# Mutating an antibody Fv against a KTSC domain-containing protein

The target is a KTSC domain-containing protein from a Bacillota bacterium, possibly just one domain of it. The site spans strands and loops in the first half of the chain and a helix near its end.

Target sequence: MNVMYSVEDFFVRIRQDAGKLKVTVWNSVGDKVVSDYVSAASLDKVWNNISKASSEAVVESIKERMK

Starting Fv: VH: QVQLQQSGAELVRPGTSVKVSCKASGYTLRNRFYEWIKQRPGQGLEWIGVINLNKGVINYNEKFRVKATLTADKSSSTAYMQLSSLTSDDSAVYFCARNRLKYWGQGTLVTVSA VL: DIVMTQAAPSVPVTPGESVSISCRSSKSLLVSKSNNSLFWFLQRPGQSPQVLIYRASNRASGVPDRFSGSGSGTAFTLRISRVEAEDVGVYYCMQDYQLPYTFGSGTRLEIK

All structures and effects on binding here come from a model's calculations, not from measurement. Numbering is sequential along each chain. Binder residues are marked VH or VL, and all others belong to the target. Each mutant is compared with the baseline, the best design so far.

## VH Arg30→Phe and VH Val50→Met

What do these two mutations do together?

Prediction: The modelled interface deteriorates. In the baseline, VH Arg30 grazes Ser28 and Val29, and VH Val50 rests against Phe11. The mutant has no reliable pose, so neither mutation can be singled out.

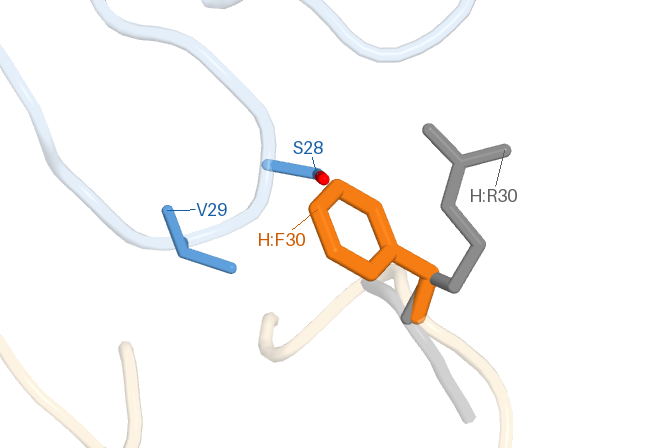
VH Arg30→Phe near Ser28 and Val29, with the old side chain gray, the new one orange and target residues blue. Only one of the repeated predictions is pictured each time, with dashes for its possible hydrogen bonds; the text follows the consensus of the predictions, so the two can differ.

## VH Lys55→Arg and VL Tyr97→Glu

How does this pair fare?

Prediction: Computed binding drops sharply. VH Lys55 lies against Gly30 and forms a salt bridge with Asp31, while VL Tyr97 meets Arg65 through packing and a backbone hydrogen bond. Both replacements carry charges that suit those partners on paper, yet the model cannot place the mutant with confidence.

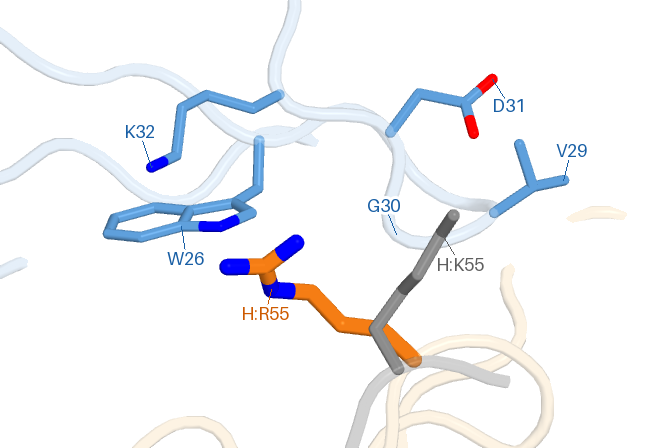
VH Lys55→Arg with Trp26, Val29, Gly30, Asp31 and Lys32.

## VL Ser32→Thr

Does an extra methyl group matter here?

Prediction: Computed binding is essentially unchanged. Serine only brushes Glu60, and threonine's closer contact brings no evident gain. The baseline stays.

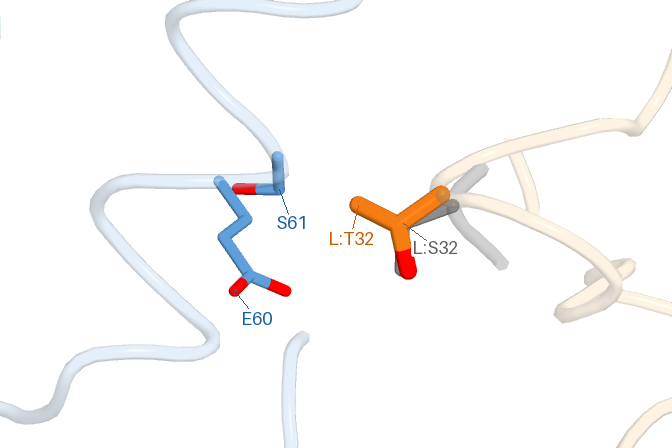
VL Ser32→Thr beside Glu60 and Ser61.

## VL Tyr97→Ser

What follows from trading this ring for a small polar group?

Prediction: The mutation is expected to hurt, and the pose becomes uncertain. Serine could still offer a backbone hydrogen bond to Arg65, so the likelier loss is tyrosine's broad packing surface.

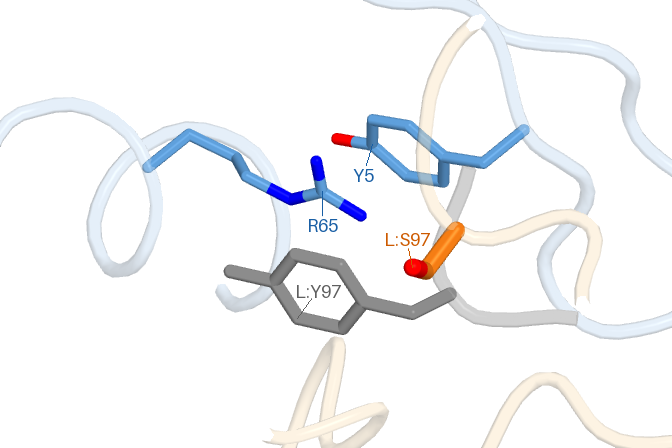
VL Tyr97→Ser with Tyr5 and Arg65.

## VH Asn31→Arg

How does a positive charge do here?

Prediction: The mutant is less likely to bind, by the model. Asparagine hydrogen-bonds to Asp9. Arginine forms a salt bridge there, touches Ser28 and bonds to the Glu8 backbone. These richer contacts do not explain the decline, though confining and desolvating a long, charged side chain can be costly.

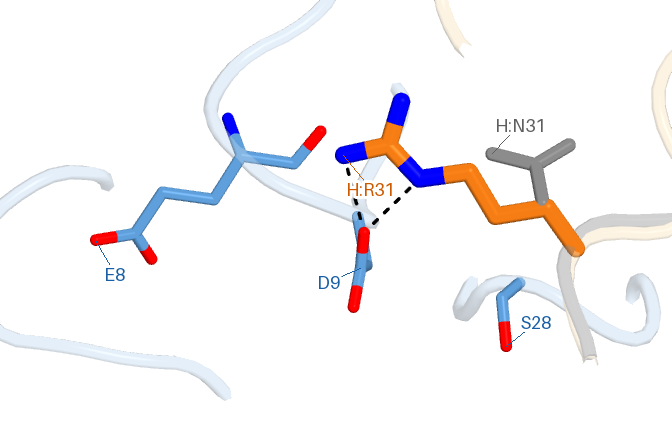
VH Asn31→Arg among Glu8, Asp9 and Ser28.

## VL Tyr101→Arg

What happens when this tyrosine becomes arginine?

Prediction: The modelled interface improves greatly, making this the new baseline. Both side chains hydrogen-bond to Ser6, so the visible gains lie nearby: VH Arg100 and VL Asp96 now also bond to Ser6, and VL Leu99 reaches Phe11. Removing the rigid ring may let these loops settle against the target.

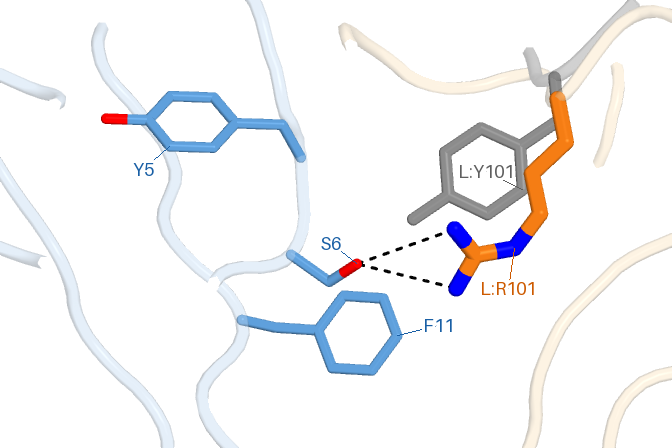
VL Tyr101→Arg with Tyr5, Ser6 and Phe11.

## VH Asn31→Ser

What does a shorter polar side chain do?

Prediction: Computed binding goes down. Asparagine touches and hydrogen-bonds to Asp9, whereas serine merely skims Ser28. In this baseline, serine seems too short to replace that link.

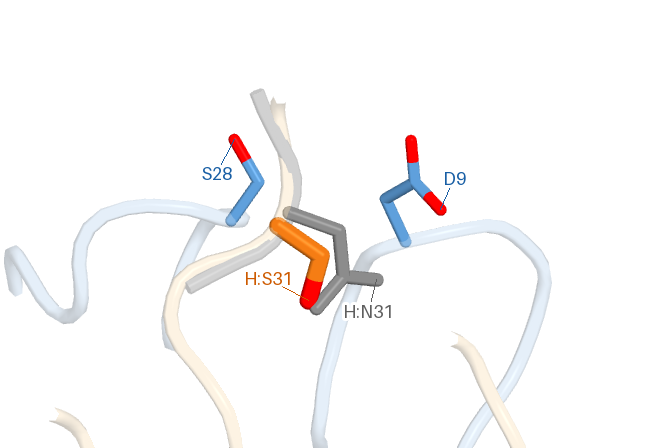
VH Asn31→Ser near Asp9 and Ser28.

## VH Phe33→Leu and VH Arg100→Asn

What comes of shrinking both residues?

Prediction: The pair is expected to hurt badly, and no dependable pose emerges. In the baseline, VH Phe33 nestles against Phe11, Asn27 and Ser28, and VH Arg100 hydrogen-bonds to Ser6 and the Glu8 backbone. Either mutation, or both, could be responsible.

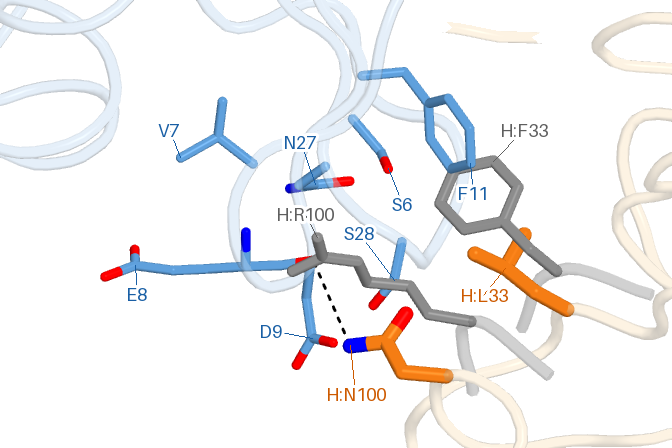
VH Phe33→Leu and VH Arg100→Asn with Ser6, Val7, Glu8, Asp9, Phe11, Asn27 and Ser28.

## VH Val57→Met

How does a longer nonpolar side chain fare?

Prediction: Computed binding goes up, and the mutation is carried forward. Valine has no lasting contact, but flexible methionine reaches Met4, Phe11 and Trp26. Covering this hydrophobic patch probably explains the gain. Neighbours shift too: VH Asn52 gains contact with Gly30 as VH Lys55 loses it, and VH Ile58 leaves Met4.

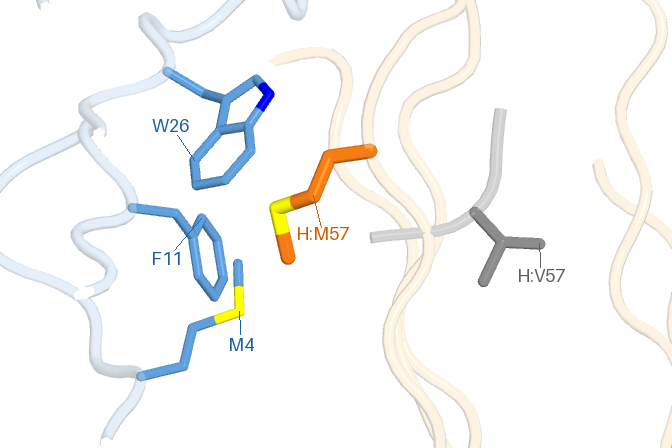
VH Val57→Met with Met4, Phe11 and Trp26, the old binder laid onto the new pose.

## VL Tyr97→Pro

What is the effect of proline here?

Prediction: The modelled interface deteriorates severely. The backbone hydrogen bond to Arg65 survives, but the packing against it disappears, and VH Asn54 loses its bond to the Val29 backbone. As with serine, the missing aromatic ring is a plausible cause, and proline may also strain the loop.

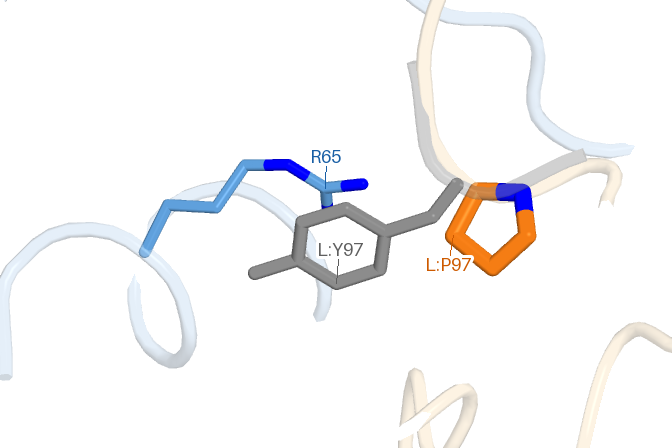
VL Tyr97→Pro beside Arg65.

## VH Phe33→Tyr and VH Asn52→Ala

What results from adding a hydroxyl and removing an amide?

Prediction: The mutant is more likely to bind, by the model, and becomes the baseline. VH Tyr33 keeps the contacts with Phe11 and Ser28, adds Gly30 and hydrogen-bonds to the Asn27 backbone. VH Ala52 gives up asparagine's bond to the Ser28 backbone, while VH Asn54 gains contact with Gly30 and a bond to Asp31. Alanine may make room for the hydroxyl, but neither mutation is tested alone.

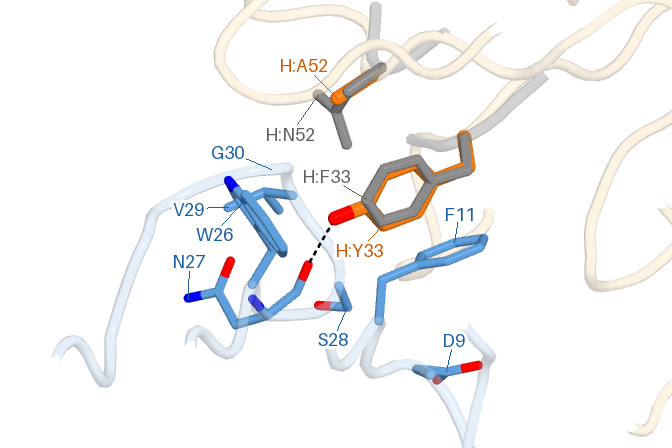
VH Phe33→Tyr and VH Asn52→Ala with Asp9, Phe11, Trp26, Asn27, Ser28, Val29 and Gly30.

## VH Arg100→Pro

How does proline fare in CDR-H3?

Prediction: Computed binding holds about level, so the baseline stands. Arginine's hydrogen bonds to Ser6 and the Glu8 backbone vanish, as does the bond from VL Arg101 to Ser6. Proline makes no stable contact in exchange, suggesting that these bonds contribute little in this baseline.

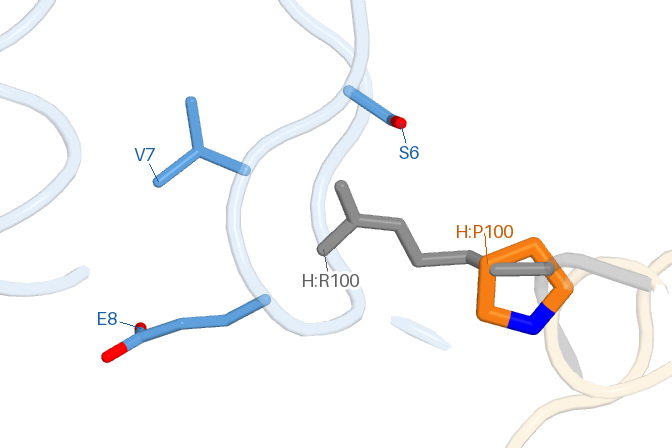
VH Arg100→Pro with Ser6, Val7 and Glu8.

## VL Ser32→His

What does an imidazole ring change?

Prediction: The modelled interface is neither better nor worse, and serine stays. Like threonine, histidine turns a glancing contact with Glu60 into a fuller one, which apparently matters little.

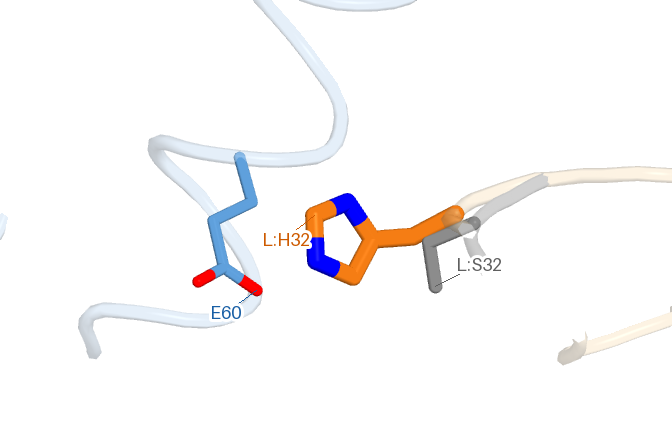
VL Ser32→His beside Glu60.

## VH Arg30→Thr and VH Asn31→Ser

What do two small hydroxyl residues do here?

Prediction: The mutant is about as likely to bind, by the model, and is not adopted. VH Thr30, like the arginine, makes only faint contacts. VH Ser31 loses the hydrogen bond to Asp9 but still touches it. The contrast with the earlier serine mutant could reflect either the threonine or the changed baseline.

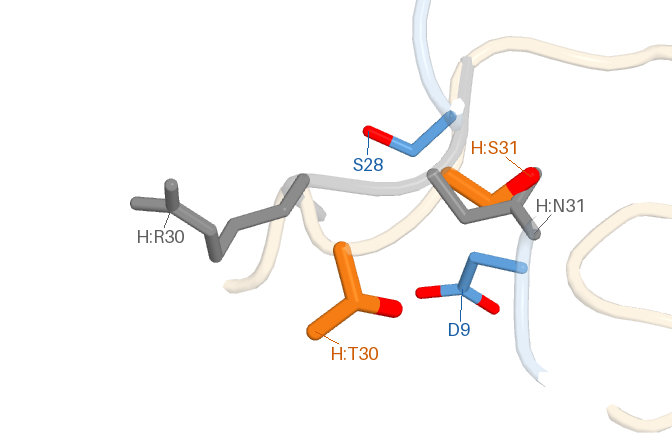
VH Arg30→Thr and VH Asn31→Ser near Asp9 and Ser28.

## VL Arg101→Glu

What does reversing this charge do?

Prediction: Computed binding hardly moves, and arginine is retained. Glutamate loses the Ser6 hydrogen bond and finds no steady partner. The earlier gain here therefore probably owes more to removing tyrosine than to adding a positive charge.

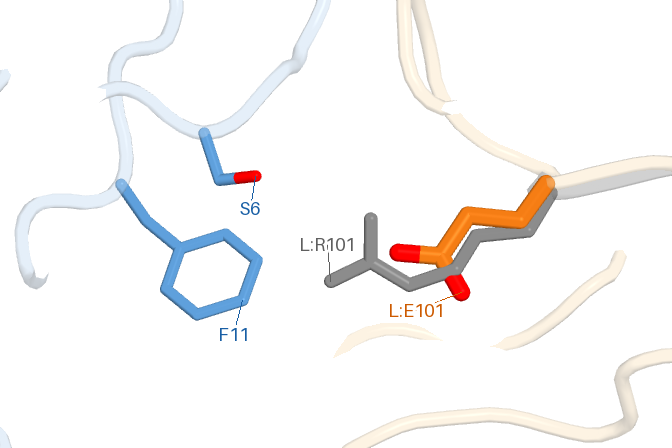
VL Arg101→Glu with Ser6 and Phe11.

## The resulting design

The best design carries VL Tyr101→Arg, VH Val57→Met, VH Phe33→Tyr and VH Asn52→Ala. Its modelled interface is confidently placed and far better than the starting one.

Final Fv: VH: QVQLQQSGAELVRPGTSVKVSCKASGYTLRNRYYEWIKQRPGQGLEWIGVIALNKGMINYNEKFRVKATLTADKSSSTAYMQLSSLTSDDSAVYFCARNRLKYWGQGTLVTVSA VL: DIVMTQAAPSVPVTPGESVSISCRSSKSLLVSKSNNSLFWFLQRPGQSPQVLIYRASNRASGVPDRFSGSGSGTAFTLRISRVEAEDVGVYYCMQDYQLPRTFGSGTRLEIK

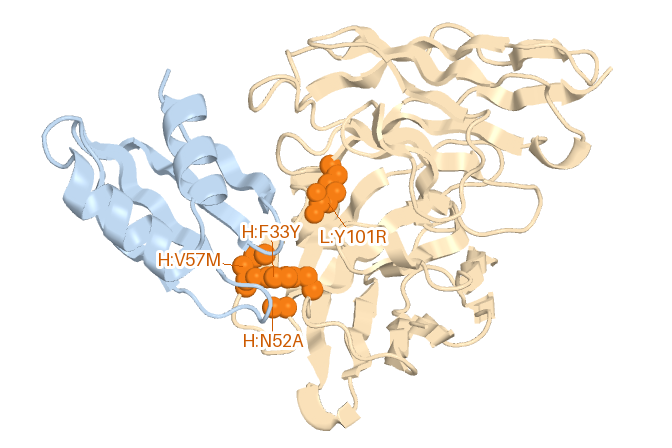
The final complex, with the target pale blue, the binder pale orange and side chains that differ from the start as orange spheres.

## What this target wants

The predictions favor hydrophobic cover for Met4, Phe11 and Trp26, with a long nonpolar side chain at VH 57 supported by VH Val50 and VL Leu99. They favor an aromatic ring against Arg65 at VL 97, and VH Tyr33 paired with a small VH Ala52 beside the target's Asn27–Gly30 loop. VH Arg32 and VL Leu99 supply backbone hydrogen bonds to Ser28 and Met4 throughout the comparison of start and finish, though neither is tested by mutation.

At VL 101, a flexible side chain of either charge appears preferable to tyrosine. Asparagine is the safest choice at VH 31, facing Asp9. VL 32 tolerates threonine or histidine, and VH 100 tolerates proline in the final design.

The predictions argue against serine or proline at VL 97, arginine at VH 31 and the pairs VH Phe30/Met50, VH Leu33/Asn100 and VH Arg55/VL Glu97. Matching charges or adding contacts does not by itself raise computed binding.